Interviewer: The target is the lysozyme inhibitor LprI N-terminal domain-containing protein.

Target sequence: MILPRPLSALLLLAATLPLGAAHAAEECVARFDASMVRYQEAVKVQKGRETANWQELNAPLCQGRLDLLDMEFELVDDYEQCARDGGKFPEKTVSAMQSRPDNLAARKTAWIDTCGPYMKQ

Starting minibinder: MSEGYSDAVLEQIAEIYAHSAKKKARERYPKEGKKSQEEYLEEEIEKTLEIFKNDPDYERFKKALRRLAK

In silico complex, binder last:
Amino acid sequence: MILPRPLSALLLLAATLPLGAAHAAEECVARFDASMVRYQEAVKVQKGRETANWQELNAPLCQGRLDLLDMEFELVDDYEQCARDGGKFPEKTVSAMQSRPDNLAARKTAWIDTCGPYMKQ
Amino acid sequence: MSEGYSDAVLEQIAEIYAHSAKKKARERYPKEGKKSQEEYLEEEIEKTLEIFKNDPDYERFKKALRRLAK
Repeated sequence: MILPRPLSALLLLAATLPLGAAHAAEECVARFDASMVRYQEAVKVQKGRETANWQELNAPLCQGRLDLLDMEFELVDDYEQCARDGGKFPEKTVSAMQSRPDNLAARKTAWIDTCGPYMKQ
Repeated sequence: MSEGYSDAVLEQIAEIYAHSAKKKARERYPKEGKKSQEEYLEEEIEKTLEIFKNDPDYERFKKALRRLAK
């Protein structure tokens, strides 16, 4: 008697909750994908700066490197939050995002050592 | 005043490090368990400040980092 009514109510709530969670997860994946496109476009622009300035560092070149680091950090953070919220990503994206945190920490330090002097006024 | 990062660049640097410190503290707390998450955050902030200890912008960075990590 008691089990049938509570179980029925729980099943109805569970059905509505997964549908809502799936929609939120799809939205965060879409936001991540849009951010990835913006990042990839920024990478192309920065490659142009690197090619034009291959002989020496300068403030615009170094600013571009910092902007890419900032975008990568935001991508990793957005990926991790979205994955925790149930977002699903292609295996290639999962592999890339899971390997980036250690590399990113090292690259922040390298940027300070390499570019810091060019960014100071 | 004239030999440091611009405010915008300093903010970008501090944002990246503040997020990293908060993330590491959040990860360490359940794994190690001996300190509060806030105490682990202080440790990660101090580790980050060591990177900048000889930088002319140290005090500006420290202020920005602590503001952004809170």

Designer: Every structure and binding effect discussed here is computed rather than measured.

Interviewer: The first candidate is Gly4→Tyr, in a binder loop where the glycine's backbone hydrogen-bonds to that of target Gln121. Does it lose or gain affinity relative to the start?

Designer: It gains predicted affinity and becomes the running best. Tyr4 keeps the backbone bond, binder Ser2 now touches target Gln121, and binder Ser20 loses a hydrogen bond to target Lys108. The ring finds no partner of its own, so the contacts don't clearly explain the gain.

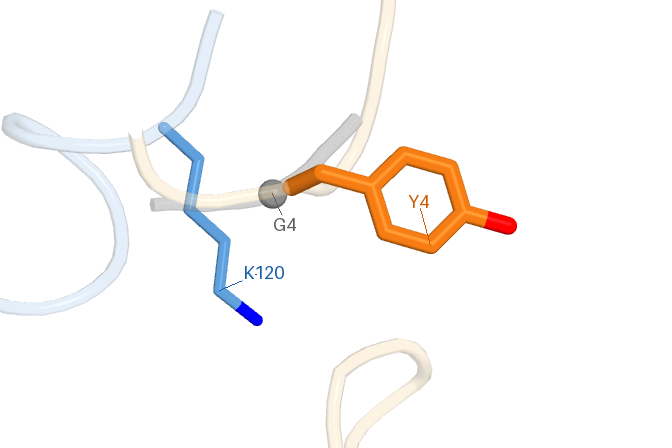
Gly4→Tyr near target Lys120, with the old residue in gray, the new one in orange and the target in blue. Here and below, any dashes link polar atoms that lie close in one sampled model; the discussion ignores those that don't recur across predictions.

Interviewer: Ile16, on the binder's first helix, sits against target Leu66, Leu69, Asp70, Phe73 and Lys108. Should Ile16→Arg be considered a gain-of-binding mutation?

Designer: No, predicted binding falls sharply, so Ile16 stays. The candidate cannot be placed on the target with confidence. A long, charged side chain probably suits this largely hydrophobic patch poorly, even with Asp70 nearby.

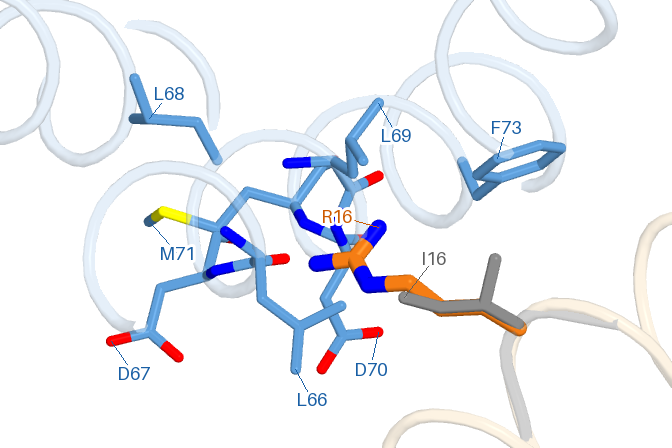
Ile16→Arg laid onto the earlier pose, with target residues including Leu66, Leu69, Asp70 and Phe73.

Interviewer: Binder Asp55, in a loop, forms a salt bridge with target Lys120. Is Asp55→Glu a good or bad idea for binding?

Designer: A bad idea; predicted binding drops, and Asp55 stays. Glutamate keeps the salt bridge, while binder Ser20 trades its packing against target Lys108 for a hydrogen bond. The longer side chain may cost more to hold in place, but the contacts offer no clear cause.

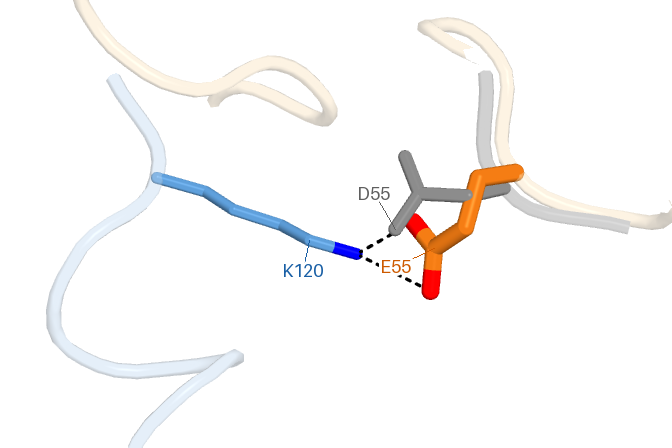
Asp55→Glu beside target Lys120.

Interviewer: Tyr17, on the binder's first helix, rests on target Lys108 and Ile112 and hydrogen-bonds to the Lys108 backbone. Gain, loss or no change from Tyr17→Phe?

Designer: A predicted gain, and Phe17 joins Tyr4 in the running best. The ring keeps both packing partners without the hydroxyl's bond. Binder Ser20 regains its hydrogen bond to target Lys108, and binder Glu3 adds a backbone hydrogen bond with target Lys120. This suggests that the ring matters more than the hydroxyl, which can be costly to bury.

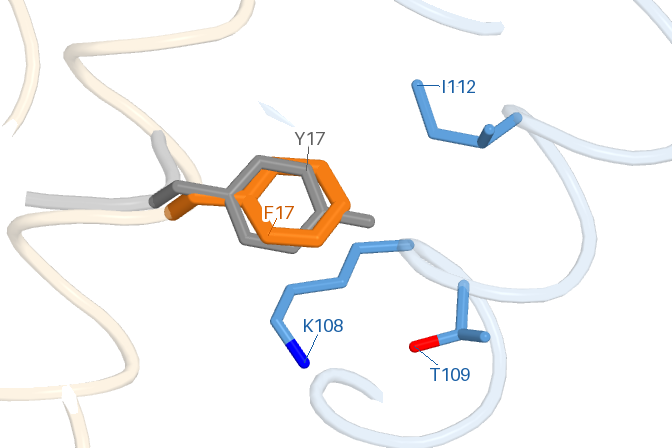
Tyr17→Phe with target Lys108, Thr109 and Ile112.

Interviewer: Val9, on the same helix, touches target Met119. With Val9→Phe, would the binder hold the target more firmly?

Designer: No, far less firmly by prediction, so Val9 is kept. No reliable bound arrangement emerges. The likely trouble is size: a space that accommodates valine may have no room for an aromatic ring.

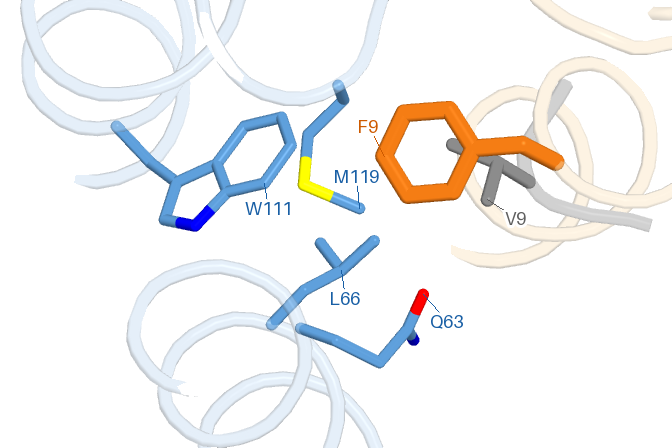
Val9→Phe among target Gln63, Leu66, Trp111 and Met119.

Interviewer: Back at binder Ile16, which lies on the patch around target Leu66 and Phe73, does Ile16→Lys lose or gain affinity relative to the running best?

Designer: It loses a great deal of predicted affinity and is set aside. As with arginine, its placement is uncertain. Lysine has a hydrocarbon stem, but that apparently cannot make up for losing a branched side chain and bringing a charge close to target Lys108.

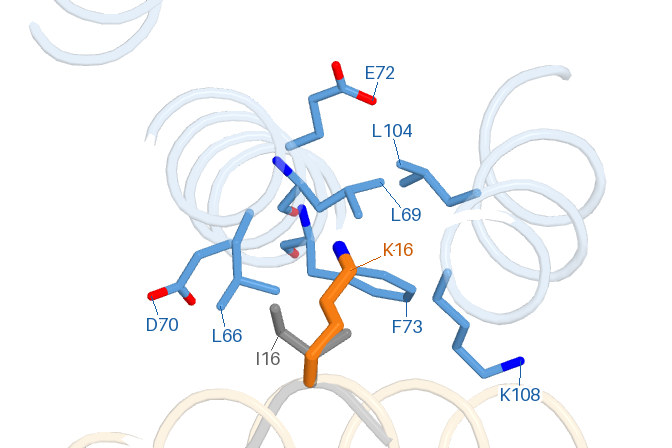
Ile16→Lys superimposed on the earlier pose, with target residues including Leu66, Asp70, Phe73 and Lys108.

Interviewer: The binder's loop residue Tyr5 lies against target Gly116, Met119 and Lys120. Does Tyr5→Trp count as a gain-of-binding mutation?

Designer: No, the computed effect is about neutral, and Tyr5 remains. Tryptophan keeps those contacts, reaches target Ile112 and hydrogen-bonds to the Gly116 backbone. Binder Asp57 also gains a salt bridge with target Lys120. These additions bring no clear benefit, perhaps because tyrosine already covers the useful surface.

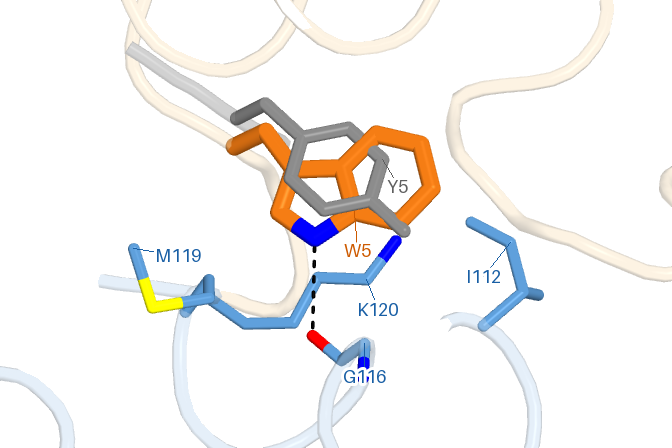
Tyr5→Trp with target Ile112, Gly116, Met119 and Lys120.

Interviewer: Binder Tyr4 meets target Gln121 backbone to backbone. Tyr4→Arg: good idea or bad?

Designer: Bad; modelled binding drops steeply, so Tyr4 stays. There is no dependable structure of this complex to interpret. Repulsion from nearby target Lys120 is possible, but that is only a guess.

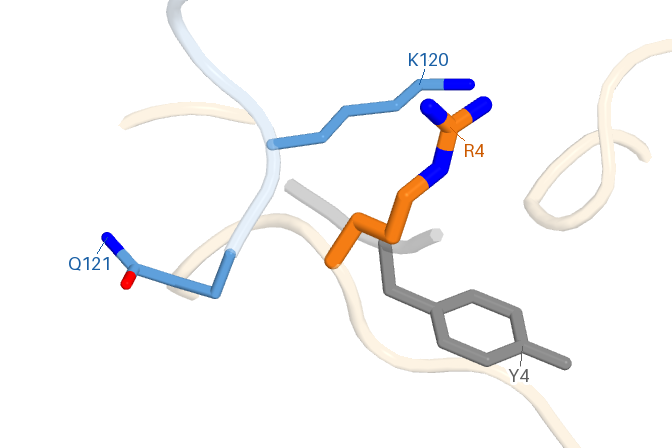
Tyr4→Arg laid onto the earlier pose, near target Lys120 and Gln121.

Interviewer: His19, on the binder's first helix, touches target Phe73 and Asp77. Gain, loss or no change from His19→Arg?

Designer: A computed gain, so the running best now carries Tyr4, Phe17 and Arg19. Arginine still lies against Phe73 and forms salt bridges with target Glu74 and Asp77. Binder Arg26 also picks up a bridge to Asp77. The site seems to suit both parts of arginine, with a ring for its stem and acids for its charged tip.

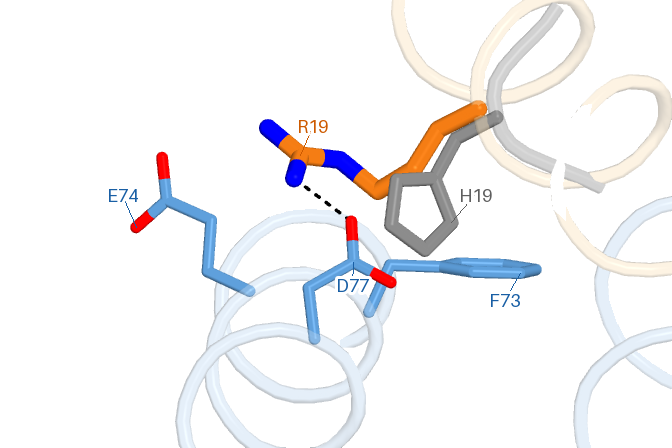
His19→Arg with target Phe73, Glu74 and Asp77.

Interviewer: A helical turn along, binder Lys23 contacts target Val76 and Pro101 and forms a salt bridge with Glu80. Would Lys23→Gly give a firmer hold?

Designer: No, the predicted hold is about as firm as before, and Lys23 stays. Glycine makes no lasting target contact, and binder Arg19 loses its packing against target Asp77. However, binder Glu27 is no longer close to target Glu80, and relief of that repulsion may offset the losses.

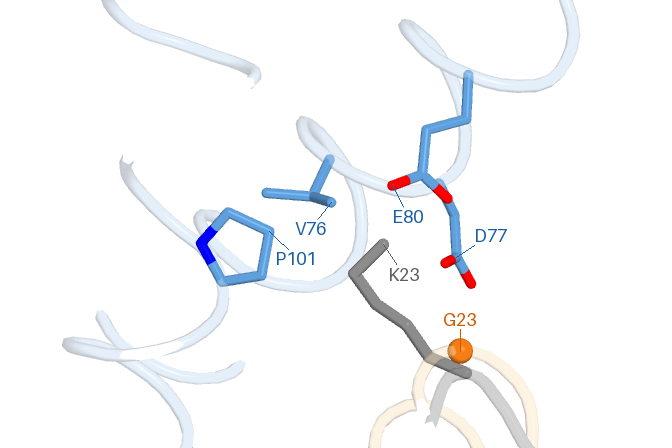
Lys23→Gly with target Val76, Asp77, Glu80 and Pro101.

Interviewer: Tyr4→Glu puts an acid at the binder position whose backbone pairs with target Gln121. Does it lose or gain affinity?

Designer: Neither, according to the prediction, so Tyr4 is retained. The backbone bond persists. Since glutamate does about as well as tyrosine, the aromatic ring appears unnecessary here, and negative charge seems better tolerated than positive.

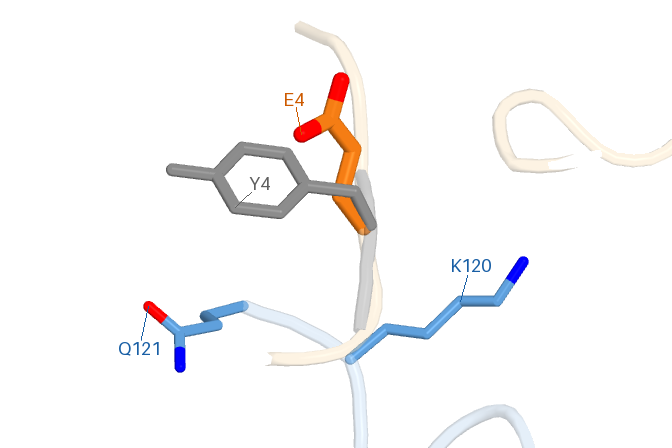
Tyr4→Glu near target Lys120 and Gln121.

Interviewer: Binder Phe17 rests on target Lys108 and Ile112. Should Phe17→Leu be considered a gain-of-binding mutation?

Designer: No, it brings a large predicted loss, and Phe17 stays. Leucine touches the same residues, but its surroundings change. Binder Gln12 loses its hydrogen bond to target Asp70, and binder Ile13 and Arg19 come off target Ile112 and Phe73, respectively. New contacts, from binder Glu3 to target Gln121 and binder Ile51 to target Ile112, don't compensate. The broad, flat ring probably helps seat the whole helix.

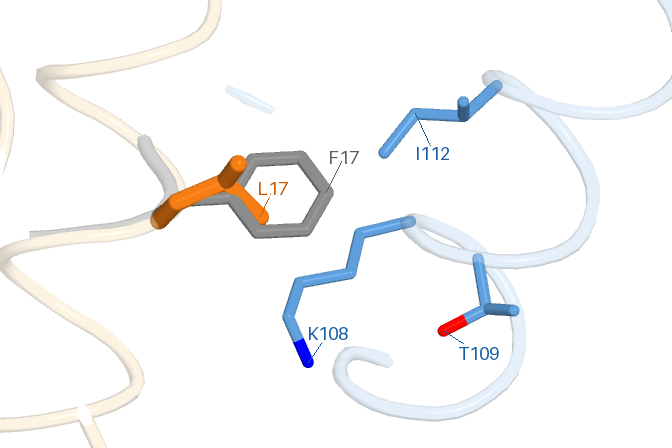
Phe17→Leu with target Lys108, Thr109 and Ile112.

Interviewer: With Phe17 and Arg19 in place, binder Ile16 touches target Leu66, Asp70, Phe73 and Lys108. Is Ile16→Arg a good or bad idea in this setting?

Designer: A bad idea; predicted binding again falls steeply, and Ile16 remains. The bound position is once more unresolved. Improvements elsewhere on the helix apparently cannot pay for a charge in this hydrophobic patch.

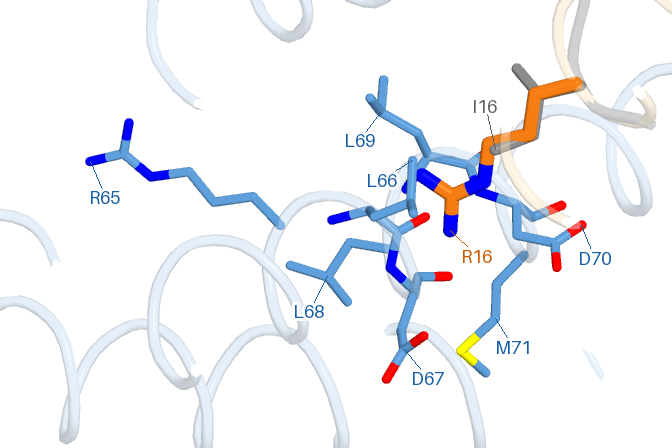
Ile16→Arg overlaid on the earlier pose, with target residues including Leu66, Asp67, Leu69 and Asp70.

Interviewer: Binder Tyr5 covers target Gly116, Met119 and Lys120. Gain, loss or no change from Tyr5→Lys?

Designer: A large computed loss, so Tyr5 is kept. Lysine touches target Met119, Lys120 and Gln121 and makes a backbone hydrogen bond with Met119, but it leaves Gly116. Tyrosine and tryptophan both cover that glycine, which suggests a preference for a ring lying flat on the target helix. A positive charge beside Lys120 may also hurt.

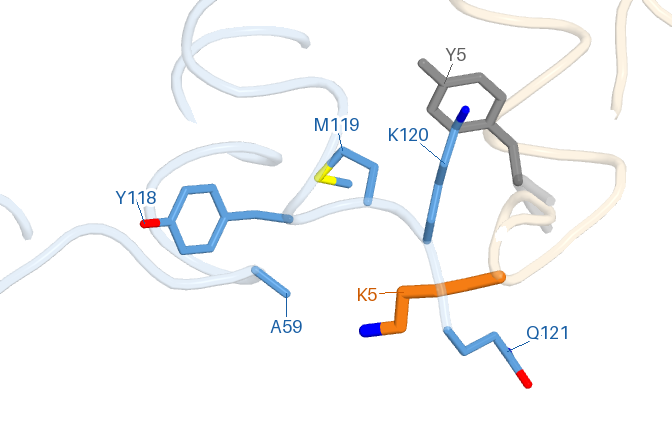
Tyr5→Lys, with the old binder laid onto the new pose, near target residues including Met119, Lys120 and Gln121.

Interviewer: The binder's loop residue Glu3 only grazes target Lys120 and Gln121. With Glu3→Lys, would the binder hold on more firmly?

Designer: No, it is expected to hold about as firmly as before, and Glu3 stays. Lysine settles against both residues without a clear benefit. That the charge can be reversed so easily suggests this side chain contributes little.

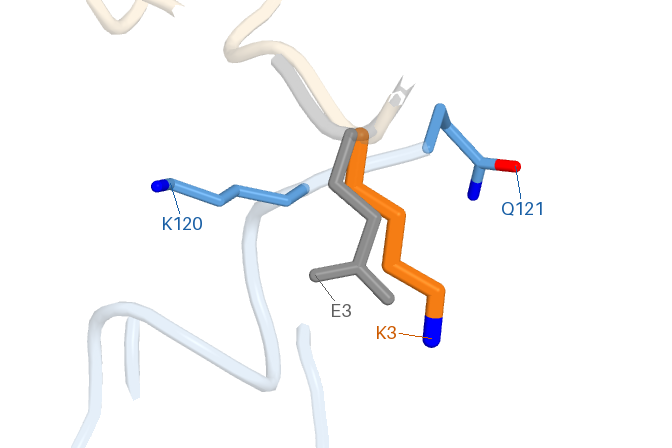
Glu3→Lys beside target Lys120 and Gln121.

Interviewer: Gln12, on the binder's first helix, hydrogen-bonds to target Gln63, Asp67 and Asp70 and leans on Leu66. Does Gln12→Ala lose or gain affinity relative to the running best?

Designer: It loses predicted affinity by a wide margin, so Gln12 remains. Alanine still touches Leu66, but the hydrogen bonds vanish, and binder Arg19 loses its packing against target Asp77. Glutamine's amide can both donate and accept hydrogen bonds, and it probably anchors the helix to this polar cluster.

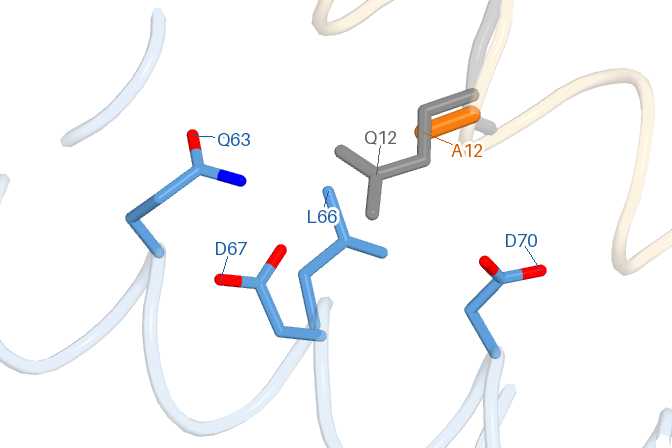
Gln12→Ala with target Gln63, Leu66, Asp67 and Asp70.

Interviewer: Phe17→Asp replaces the binder ring that sits on target Lys108 and Ile112 with an acid. Is that a gain-of-binding mutation?

Designer: No, modelled binding is far weaker, and Phe17 stays. The binder adopts a different pose, in which Asp17 forms a salt bridge with target Arg65. A short, charged side chain presumably cannot replace the ring's packing, even with a lysine available at the original site.

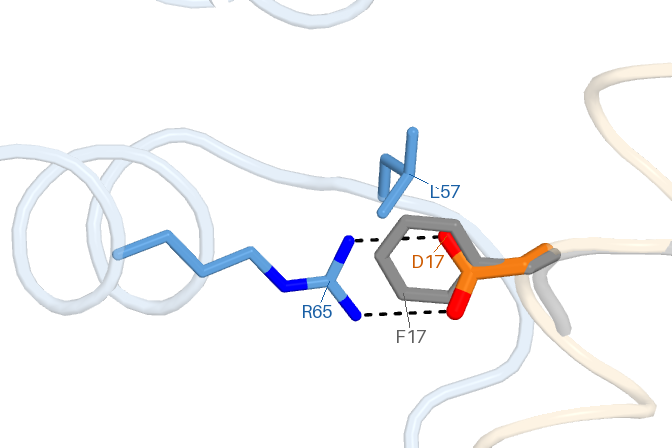
Phe17→Asp, with the old binder laid onto the new pose, near target Leu57 and Arg65.

Interviewer: Tyr4→Gly restores the binder's starting residue at the backbone link to target Gln121. Good idea or bad for binding?

Designer: Neither, really. Predicted binding holds steady, and Tyr4 is retained. The backbone bond survives, and binder Glu3 now rests against Gln121. Tyrosine's earlier advantage doesn't show in this background, and the contacts don't say why.

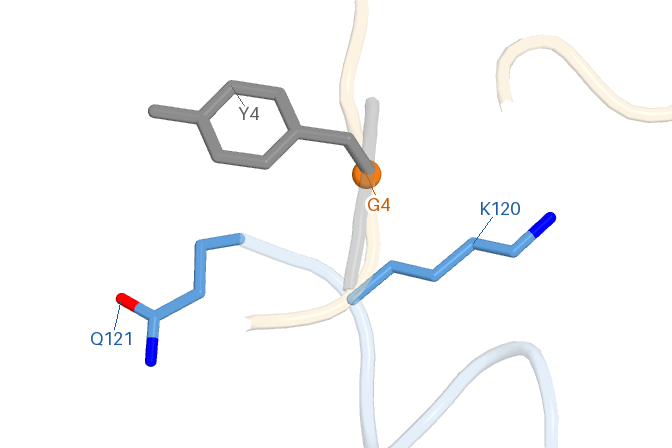
Tyr4→Gly near target Lys120 and Gln121.

Interviewer: Which candidate is best overall?

Designer: The one carrying Gly4→Tyr + Tyr17→Phe + His19→Arg. Its predicted binding is far better than the start's, and its interface is modelled with confidence.

Its sequence: MSEYYSDAVLEQIAEIFARSAKKKARERYPKEGKKSQEEYLEEEIEKTLEIFKNDPDYERFKKALRRLAK

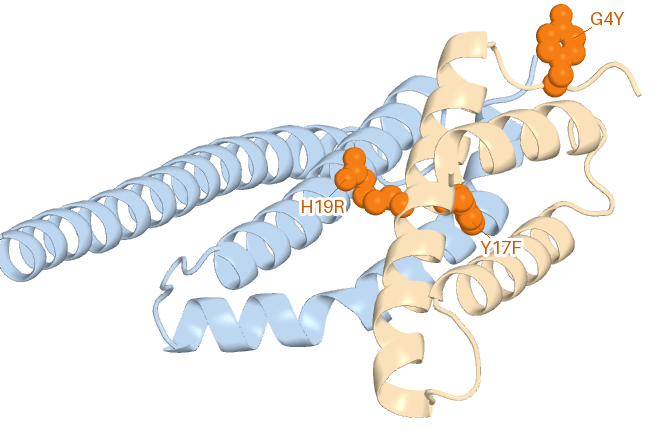
The whole final complex, with the target in pale blue, the binder in pale orange and the side chains that differ from the start as orange spheres.

Interviewer: What does this target want from a binder?

Designer: The predictions favor a helix with a closely fitted hydrophobic face. On the binder, that means isoleucine at 16 against target Leu66 and Phe73, phenylalanine at 17 against target Lys108 and Ile112, and a compact valine at 9 against target Met119. In the preceding loop, position 5 does best with an aromatic ring over target Gly116. Binder Ile13 and Phe52 also touch target Ile112, though no mutation tests them.

Around that face, they favor matched polar groups: glutamine at 12 for target Gln63, Asp67 and Asp70, arginine at 19 for target Glu74 and Asp77, and aspartate rather than glutamate at 55 for target Lys120. Binder positions 3 and 23 look forgiving, and position 4, which bonds through its backbone, accepts tyrosine, glycine or glutamate.

They argue against positive charge at 16, arginine at 4, lysine at 5, a bulky ring at 9, removing the amide at 12, and trading the ring at 17 for leucine or aspartate.